# Designing a minibinder against a carboxymuconolactone decarboxylase-like protein

The target is a bacterial carboxymuconolactone decarboxylase-like domain-containing protein.

Target sequence: MARVPYLRREDADESLKPLYDRLETERKVPTANIFLALAGAPAQLDAFLTYANSLRAADLSPKLRELAILTVGHATRSVYEVAHHQSHGLKAGLTEEQLAAVADFESSALFDATEKAVMRLAKESTLQVDVSLETWRAAAEHLTDRQMVELSLSIAWYNSGVRIMGLLDIDLEDNYPHPFPNS

Starting binder: GKLYEDMTPEEREAYREGGRAKLEKIVADLERRAAEAEAAGDTERAADLNYAIYMTQLLIVAVMTLDQTKW

Predicted starting complex, target first:
Amino acid sequence: MARVPYLRREDADESLKPLYDRLETERKVPTANIFLALAGAPAQLDAFLTYANSLRAADLSPKLRELAILTVGHATRSVYEVAHHQSHGLKAGLTEEQLAAVADFESSALFDATEKAVMRLAKESTLQVDVSLETWRAAAEHLTDRQMVELSLSIAWYNSGVRIMGLLDIDLEDNYPHPFPNS
Amino acid sequence: GKLYEDMTPEEREAYREGGRAKLEKIVADLERRAAEAEAAGDTERAADLNYAIYMTQLLIVAVMTLDQTKW
């Protein structure tokens, strides 16, 4: 149960019409719960969308980006982030077997060394903040400096995302199976 | 391989059914391993396996709904 209202278009001030138009144009409908909760701070949501869009338009491979995001989701046990990004992973060319293996990627034969290095960077940054030079170098071996900056920004962004969802207690949308009833 | 967005409707249907079938096999294996952990009294491992089952069930939903709303 979200700790702030889901502010829907029909209940919002008329001046916010362009914000809801933007959400519906740039994101899928119906509008995801996180955005409805963030709409209570409309200037920040508008800036949030602009920044988030820039990370998707990056030079970094969408496959590597989604591997990093999913690793953050699994490392933080964010059901919302994993649920929402698995379809992005599929569309980026990850296989079902790879997606099922992300939580235990180090032991899997399904990822190459660069992919594992990206996921390790994401996991270390998530759990320890500081990342060893060895882990950095392994990820950077086949990436440009620009791509490493973009990767770092995405890892940090999705760490902020899981914290937003946790702080606001954002509900997973009804079309997903929900967590265990006795938890 | 070919990106889902570049597939024909027939290719997309085969992709979704193939993915569902693969993931159902993985869920069955995880369920067997979770039952073994429960029988052994290894509650931490059983909890980790039950979490993995749930996450794999979410992935089945992601596969079967690829043509629909996503974020």

All structures here are computed rather than measured, and every verdict on binding is a prediction drawn from the score of a modelled interface.

## The second helix and the tail

The first variant carries V63Q. In the binder's second helix, Val63 rests against target Glu96. The variant is predicted to bind worse, so the starting design remains the incumbent, the best design so far. Gln63 forms a hydrogen bond to Glu96, but the binder shifts and its Leu66 leaves target Leu90. The new bond probably does not repay the disturbed packing.

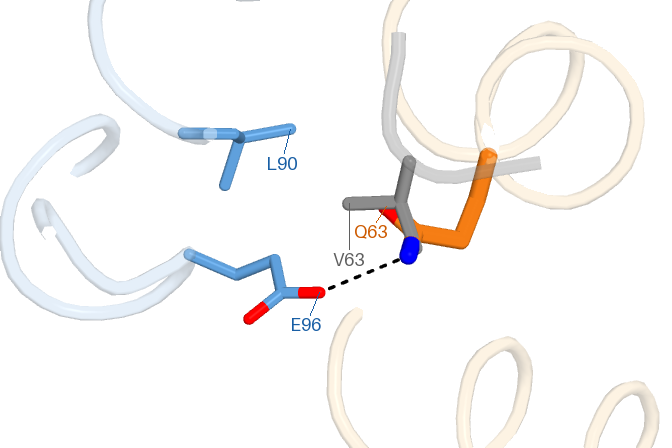
V63Q beside target Leu90 and Glu96, with the old side chain gray, the new one orange and target residues blue. Only one of the repeated predictions is pictured each time, with dashes for its possible hydrogen bonds; some don't hold up in repeat predictions, and the text doesn't count them.

K70A alters the binder's tail, where Lys70 lies against target Lys28 and close to target Lys91. This variant is superior by the score and becomes the incumbent. Ala70 only grazes target His84 and His88, while binder Trp71 gains contact with target His85. Relief of repulsion between positive charges is the likely benefit.

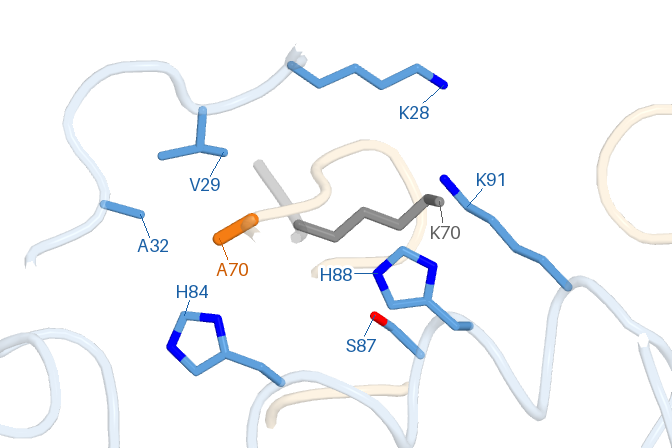
K70A with target Lys28, His84, His88 and Lys91.

Next, L59N is paired with A62V. Binder Leu59 touches target Gln86, Glu96, Leu99 and Ala100, and binder Ala62 meets target Gln86 and Ser87. Predicted binding is far worse. The binder cannot be placed reliably, so there are no new contacts to interpret. Lost hydrophobic packing at position 59 and crowding at 62 are both plausible causes.

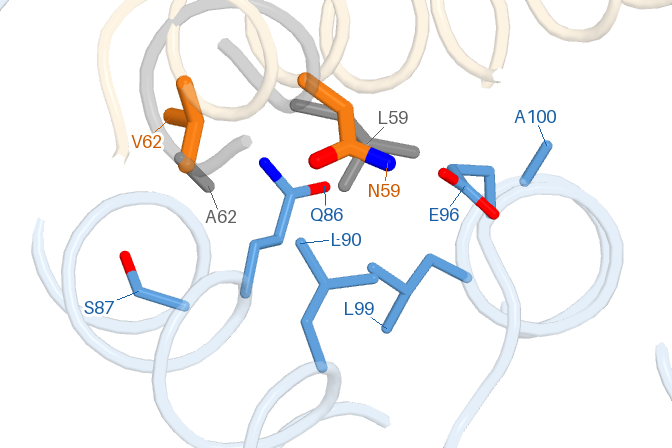
L59N and A62V among target Gln86, Ser87, Glu96, Leu99 and Ala100.

K22V and M55L change both helices. Binder Lys22 forms a salt bridge with target Glu97, and binder Met55 lies against target His74 and Val82. The pair is predicted to bind better, and both mutations are carried forward. Val22 packs against Glu97, and Leu55 retains Val82. Binder Ile26 now reaches target Ala100, while binder Tyr51 meets target Val79 and hydrogen-bonds to the backbone of target Arg77. Shorter side chains may let the helices settle more favorably, though neither mutation can be credited alone.

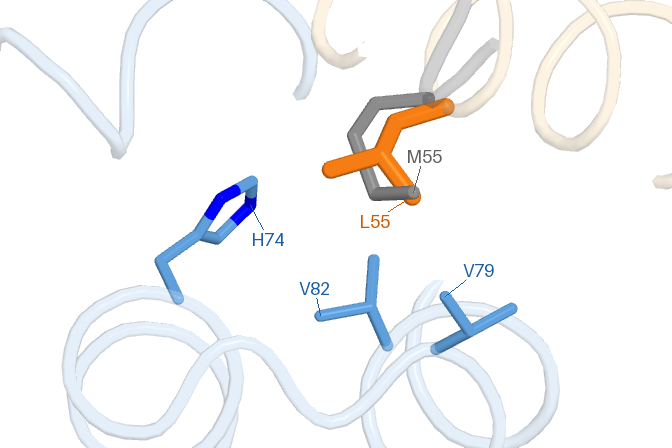
M55L with target His74, Val79 and Val82.

Another variant combines L59M with T69K. Binder Leu59 now contacts target Gln86, Leu99 and Ala100, while Thr69 in the tail just brushes target Ser87 and Lys91. The result is inferior by the score. Met59 keeps the same partners, and Lys69 reaches target Arg27 and Lys28 and bonds to the backbone of target Thr25, but binder Leu55 loses target Val82. Either altered helix packing or a positive charge among basic residues could be responsible.

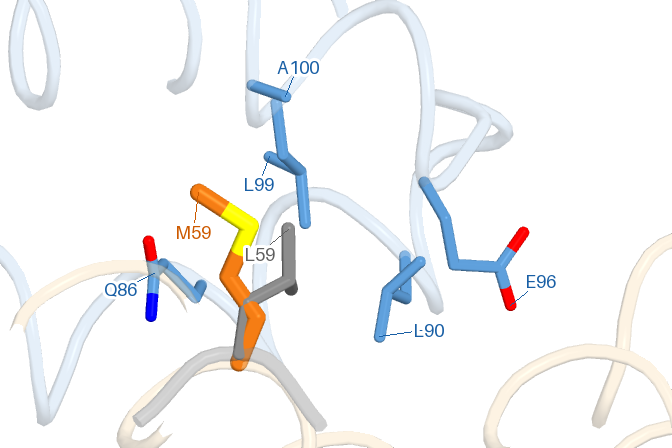
L59M amid target Gln86, Leu90, Glu96, Leu99 and Ala100.

## Around target Val79, Pro177 and Glu96

L55F puts an aromatic ring where binder Leu55 touches target Val82. By the score, this variant is far inferior. Phe55 spreads across target His74, Val79 and Val82, yet binder Tyr51 and Tyr54 lose their hydrogen bonds to the target backbone at Arg77 and Pro177. The ring seems too bulky, gaining its contacts at its neighbors' expense.

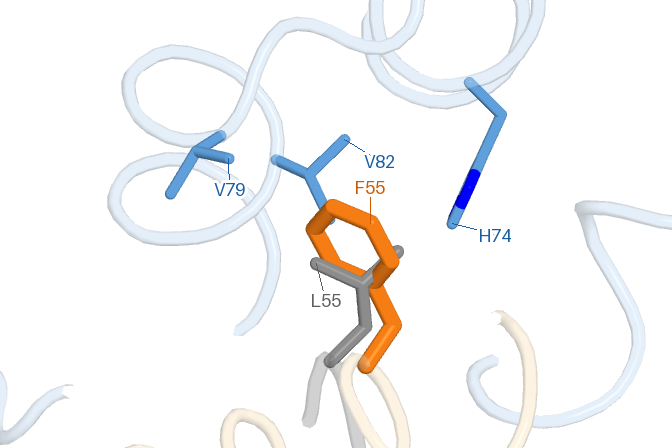
L55F beside target His74, Val79 and Val82.

V22F and Y54L come together. Binder Val22 touches target Glu97, while binder Tyr54 lies along target Val79, Pro177, His178 and Pro179 and bonds to the Pro177 backbone. The combination is predicted to bind worse. Phe22 still meets Glu97, but Leu54 gives up His178 and has no hydroxyl for the hydrogen bond. Binder Tyr51 also loses its bond to the target backbone. These losses may explain the decline, although the bulk of Phe22 could contribute.

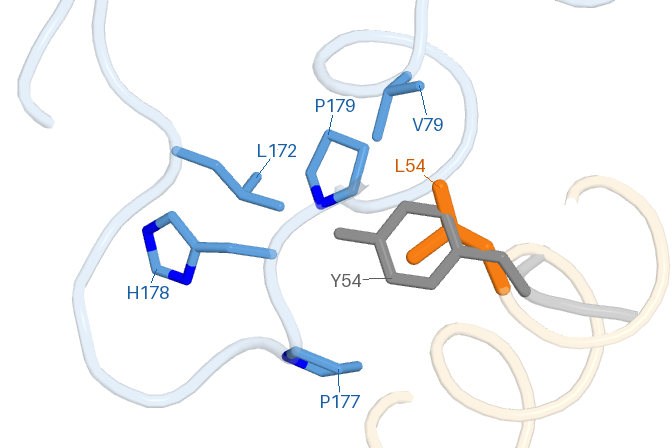
Y54L with target Val79, Pro177, His178 and Pro179.

G19K and I26N both fall in the binder's first helix, where Gly19 scarcely reaches target Glu96 and Ile26 rests on target Ala100. The variant proves far inferior by the score. Lys19 makes a salt bridge with Glu96, but Asn26 finds no lasting partner, the binder moves, and its Tyr51 comes away from target Arg77. The added charge pair apparently cannot offset the displacement, which either mutation might cause.

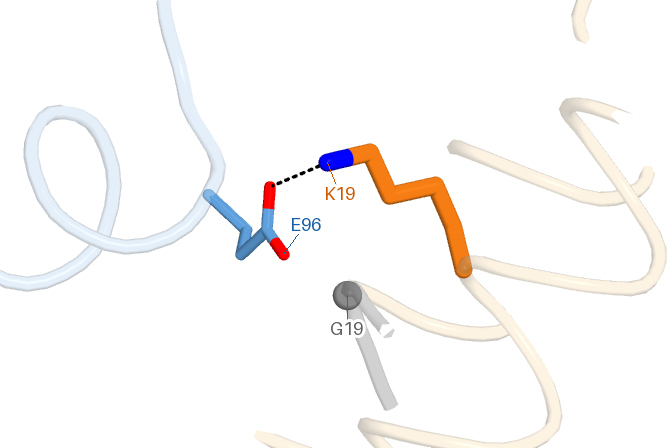
G19K next to target Glu96.

L59M is now tested alone, replacing the leucine that touches target Gln86, Leu99 and Ala100. Predicted binding is worse than for the incumbent. Met59 retains those partners, but contacts rearrange elsewhere: binder Val22 and Ile26 lose their packing, and Tyr51 its hydrogen bond. Hydrophobicity is thus probably not enough here, and the branched shape of leucine appears to matter.

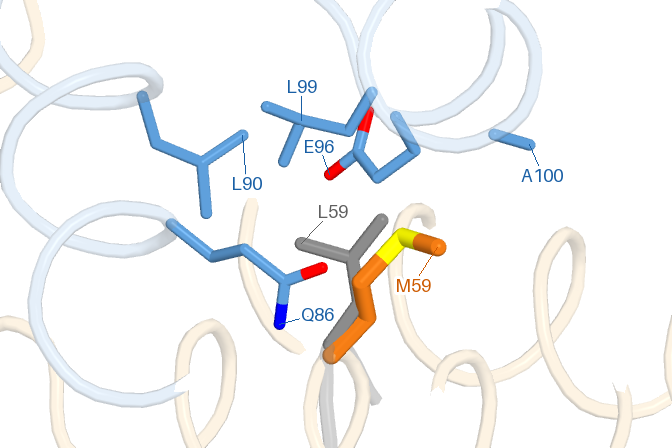
L59M with target Gln86, Leu99 and Ala100.

V22I accompanies Y54P, changing the valine beside target Glu97 and the tyrosine that spans target Val79 and Pro177 through Pro179. This pair is predicted to bind far worse. Ile22 keeps Glu97, whereas Pro54 touches only target Pro179 and Phe180, without the hydrogen bond. Proline removes the aromatic ring and tends to distort a helix, making it the likelier cause, though it is not tested alone.

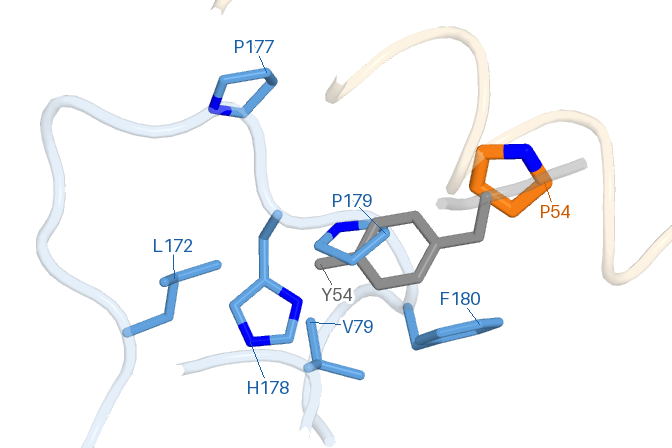
Y54P near target Val79, Pro177, Pro179 and Phe180.

## Along the target helices bearing Gln86 and Glu96

L59R introduces a charge where binder Leu59 sits against target Gln86, Leu99 and Ala100. It is far inferior to the incumbent by the score. Arg59 trades that packing for a salt bridge with target Glu96, and the binder shifts, losing contacts at its Val22, Ile26 and Tyr51. A long, charged side chain seems poorly suited to this partly nonpolar site.

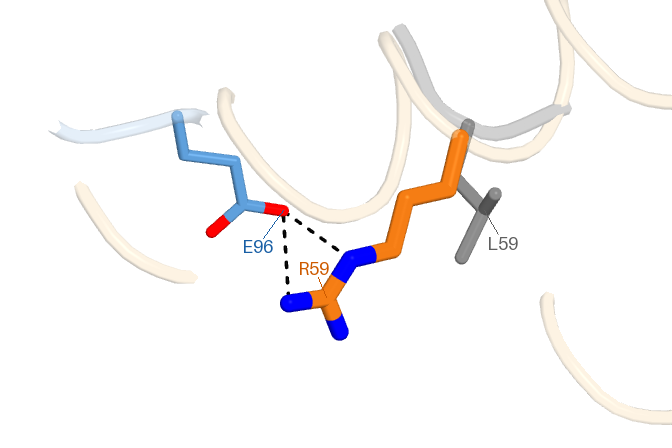
L59R and target Glu96, with the old binder laid onto the new pose.

With V63H, an imidazole ring replaces the small side chain touching target Leu90 and Glu96. Binding is predicted to be far worse. His63 keeps both partners and adds a hydrogen bond to Glu96, but the binder repositions and its Tyr54 loses the bond to target Pro177. As with glutamine, a larger polar residue here appears to unseat the helix.

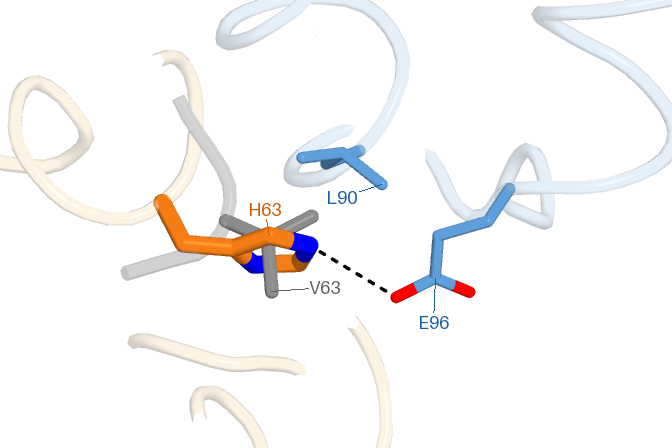
V63H beside target Leu90 and Glu96.

The next variant joins L23Y and V61L. Binder Leu23 contacts target Glu96, and binder Val61 contacts target Pro177. The score marks the pair as far inferior, and no dependable bound arrangement emerges. Both side chains grow, so crowding is possible, but there are no contacts to confirm it.

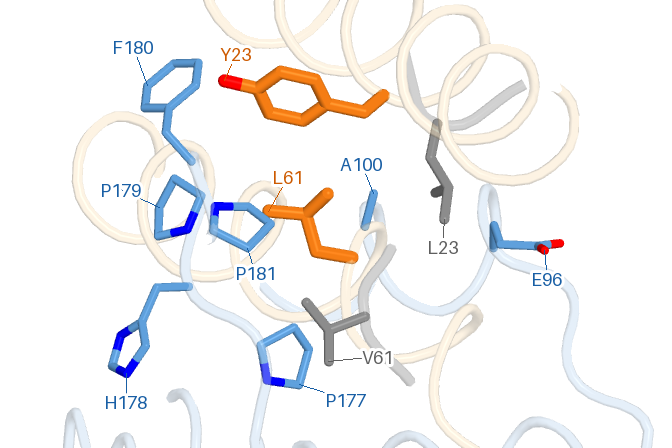
V61L and L23Y with target Glu96, Ala100 and Pro177 through Pro181.

V22H changes only the binder valine lying against target Glu97. The variant is predicted to bind worse. His22 makes merely glancing contact with target Glu96 and Glu97, and as the binder shifts, its Ile26 leaves target Ala100 and its Tyr51 loses the hydrogen bond. Compact valine probably seats the first helix better than this polar ring.

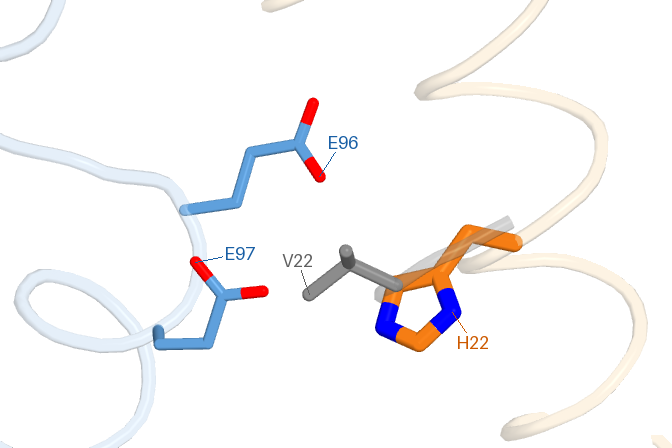
V22H near target Glu96 and Glu97.

## Target Arg77 and the middle of the interface

D48M is combined with A62S. Binder Asp48 forms a salt bridge with target Arg77, and binder Ala62 touches target Ser87. Together they are inferior by the score. Met48 has no stable contact, and Ser62 only skims target Ala83 and Gln86. The missing charge pair is a likely cost, though it cannot be separated from the added polarity at position 62.

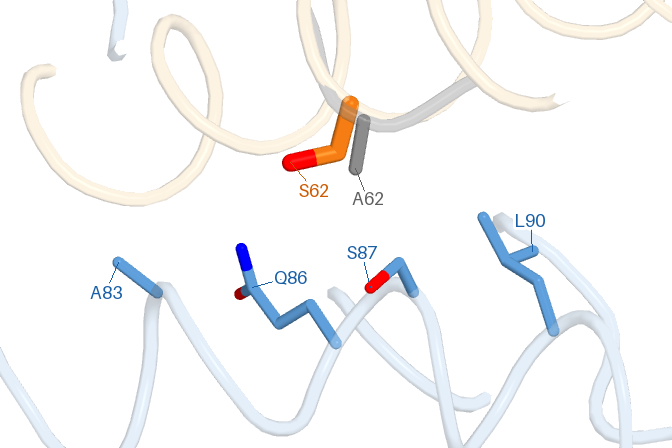
A62S among target Ala83, Gln86, Ser87 and Leu90.

L59F and V63I alter successive turns of the binder's second helix. Leu59 meets target Gln86, Leu99 and Ala100, and Val63 meets target Leu90 and Glu96. Far worse binding is predicted, and the model settles on no trustworthy complex. Both replacements are hydrophobic, which suggests that their extra volume is the difficulty.

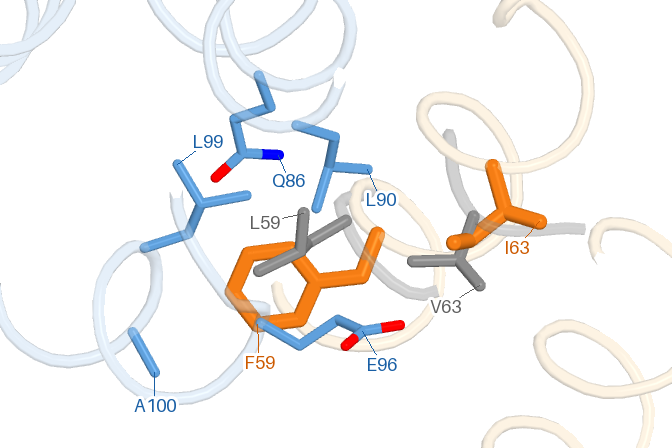
L59F and V63I with target Gln86, Leu90, Glu96, Leu99 and Ala100.

L23V and D48E follow. Binder Leu23 rests against target Glu96, and binder Asp48 pairs with target Arg77. This variant is superior by the score and takes over as the incumbent. Val23 and Glu48 preserve both interactions. Binder Leu58, Val61 and Ala62 gain target Ala83, Tyr176 and Gln86, respectively, while some nearby packing is lost. The same gains occur in inferior variants, so contacts alone do not explain the result, and neither mutation is isolated.

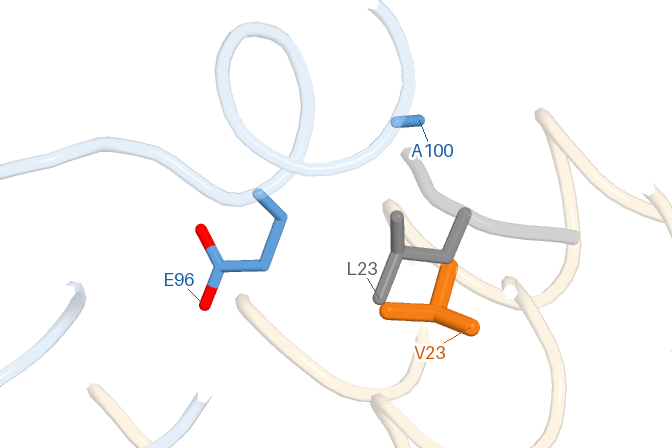
L23V beside target Glu96 and Ala100.

L59Y is paired with Q68N. In the incumbent, Leu59 touches target Gln86 and Leu99, while Gln68 has no persistent target contact. The variant is predicted to bind far worse, and its placement on the target is uncertain. Tyrosine may overfill the leucine site, in keeping with the other replacements there, although an effect of Asn68 is not excluded.

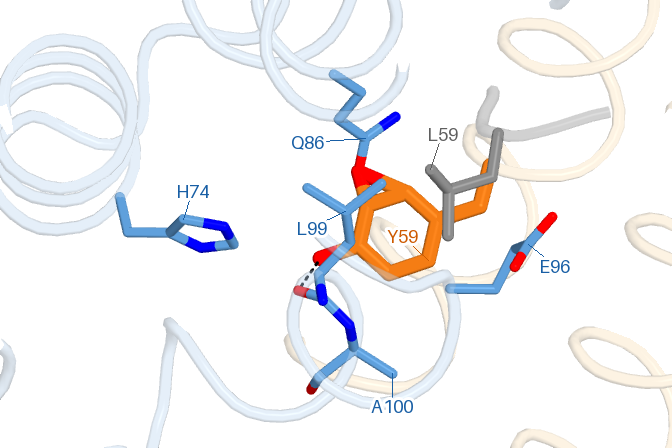
L59Y with target His74, Gln86, Glu96, Leu99 and Ala100.

## The whole interface

The best design carries K22V, L23V, D48E, M55L and K70A. It is predicted to bind far better than the starting binder, and its interface is modelled with confidence.

Final binder: GKLYEDMTPEEREAYREGGRAVVEKIVADLERRAAEAEAAGDTERAAELNYAIYLTQLLIVAVMTLDQTAW

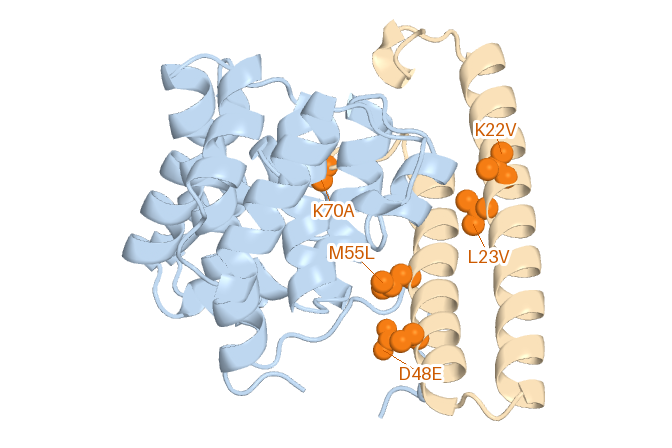
The final complex, with the target pale blue, the binder pale orange and side chains that differ from the start as orange spheres.

The predictions favor a second helix with closely fitted aliphatic side chains: Leu55 on target Val82, Leu58 on target Ala83, Tyr176 and Pro177, Leu59 on target Gln86 and Leu99, Ala62 on target Gln86 and Ser87, and Val63 against target Glu96. Every variant that replaces Leu59 is inferior by the score, even with methionine.

Beside this core, they favor tyrosines at binder positions 51 and 54, which pack against target Val79 and hydrogen-bond to the target backbone, and an acidic residue at 48 opposite target Arg77. In the first helix, branched nonpolar residues at 22, 23 and 26 cover target Glu96, Glu97 and Ala100. In the tail, alanine is preferred to lysine at 70, near the target's own lysines.

The changes to avoid, by these predictions, are extra bulk at binder positions 55, 59 and 63, loss of the tyrosine at 54, and new hydrogen bonds or salt bridges to target Glu96 that come at the price of moving the binder.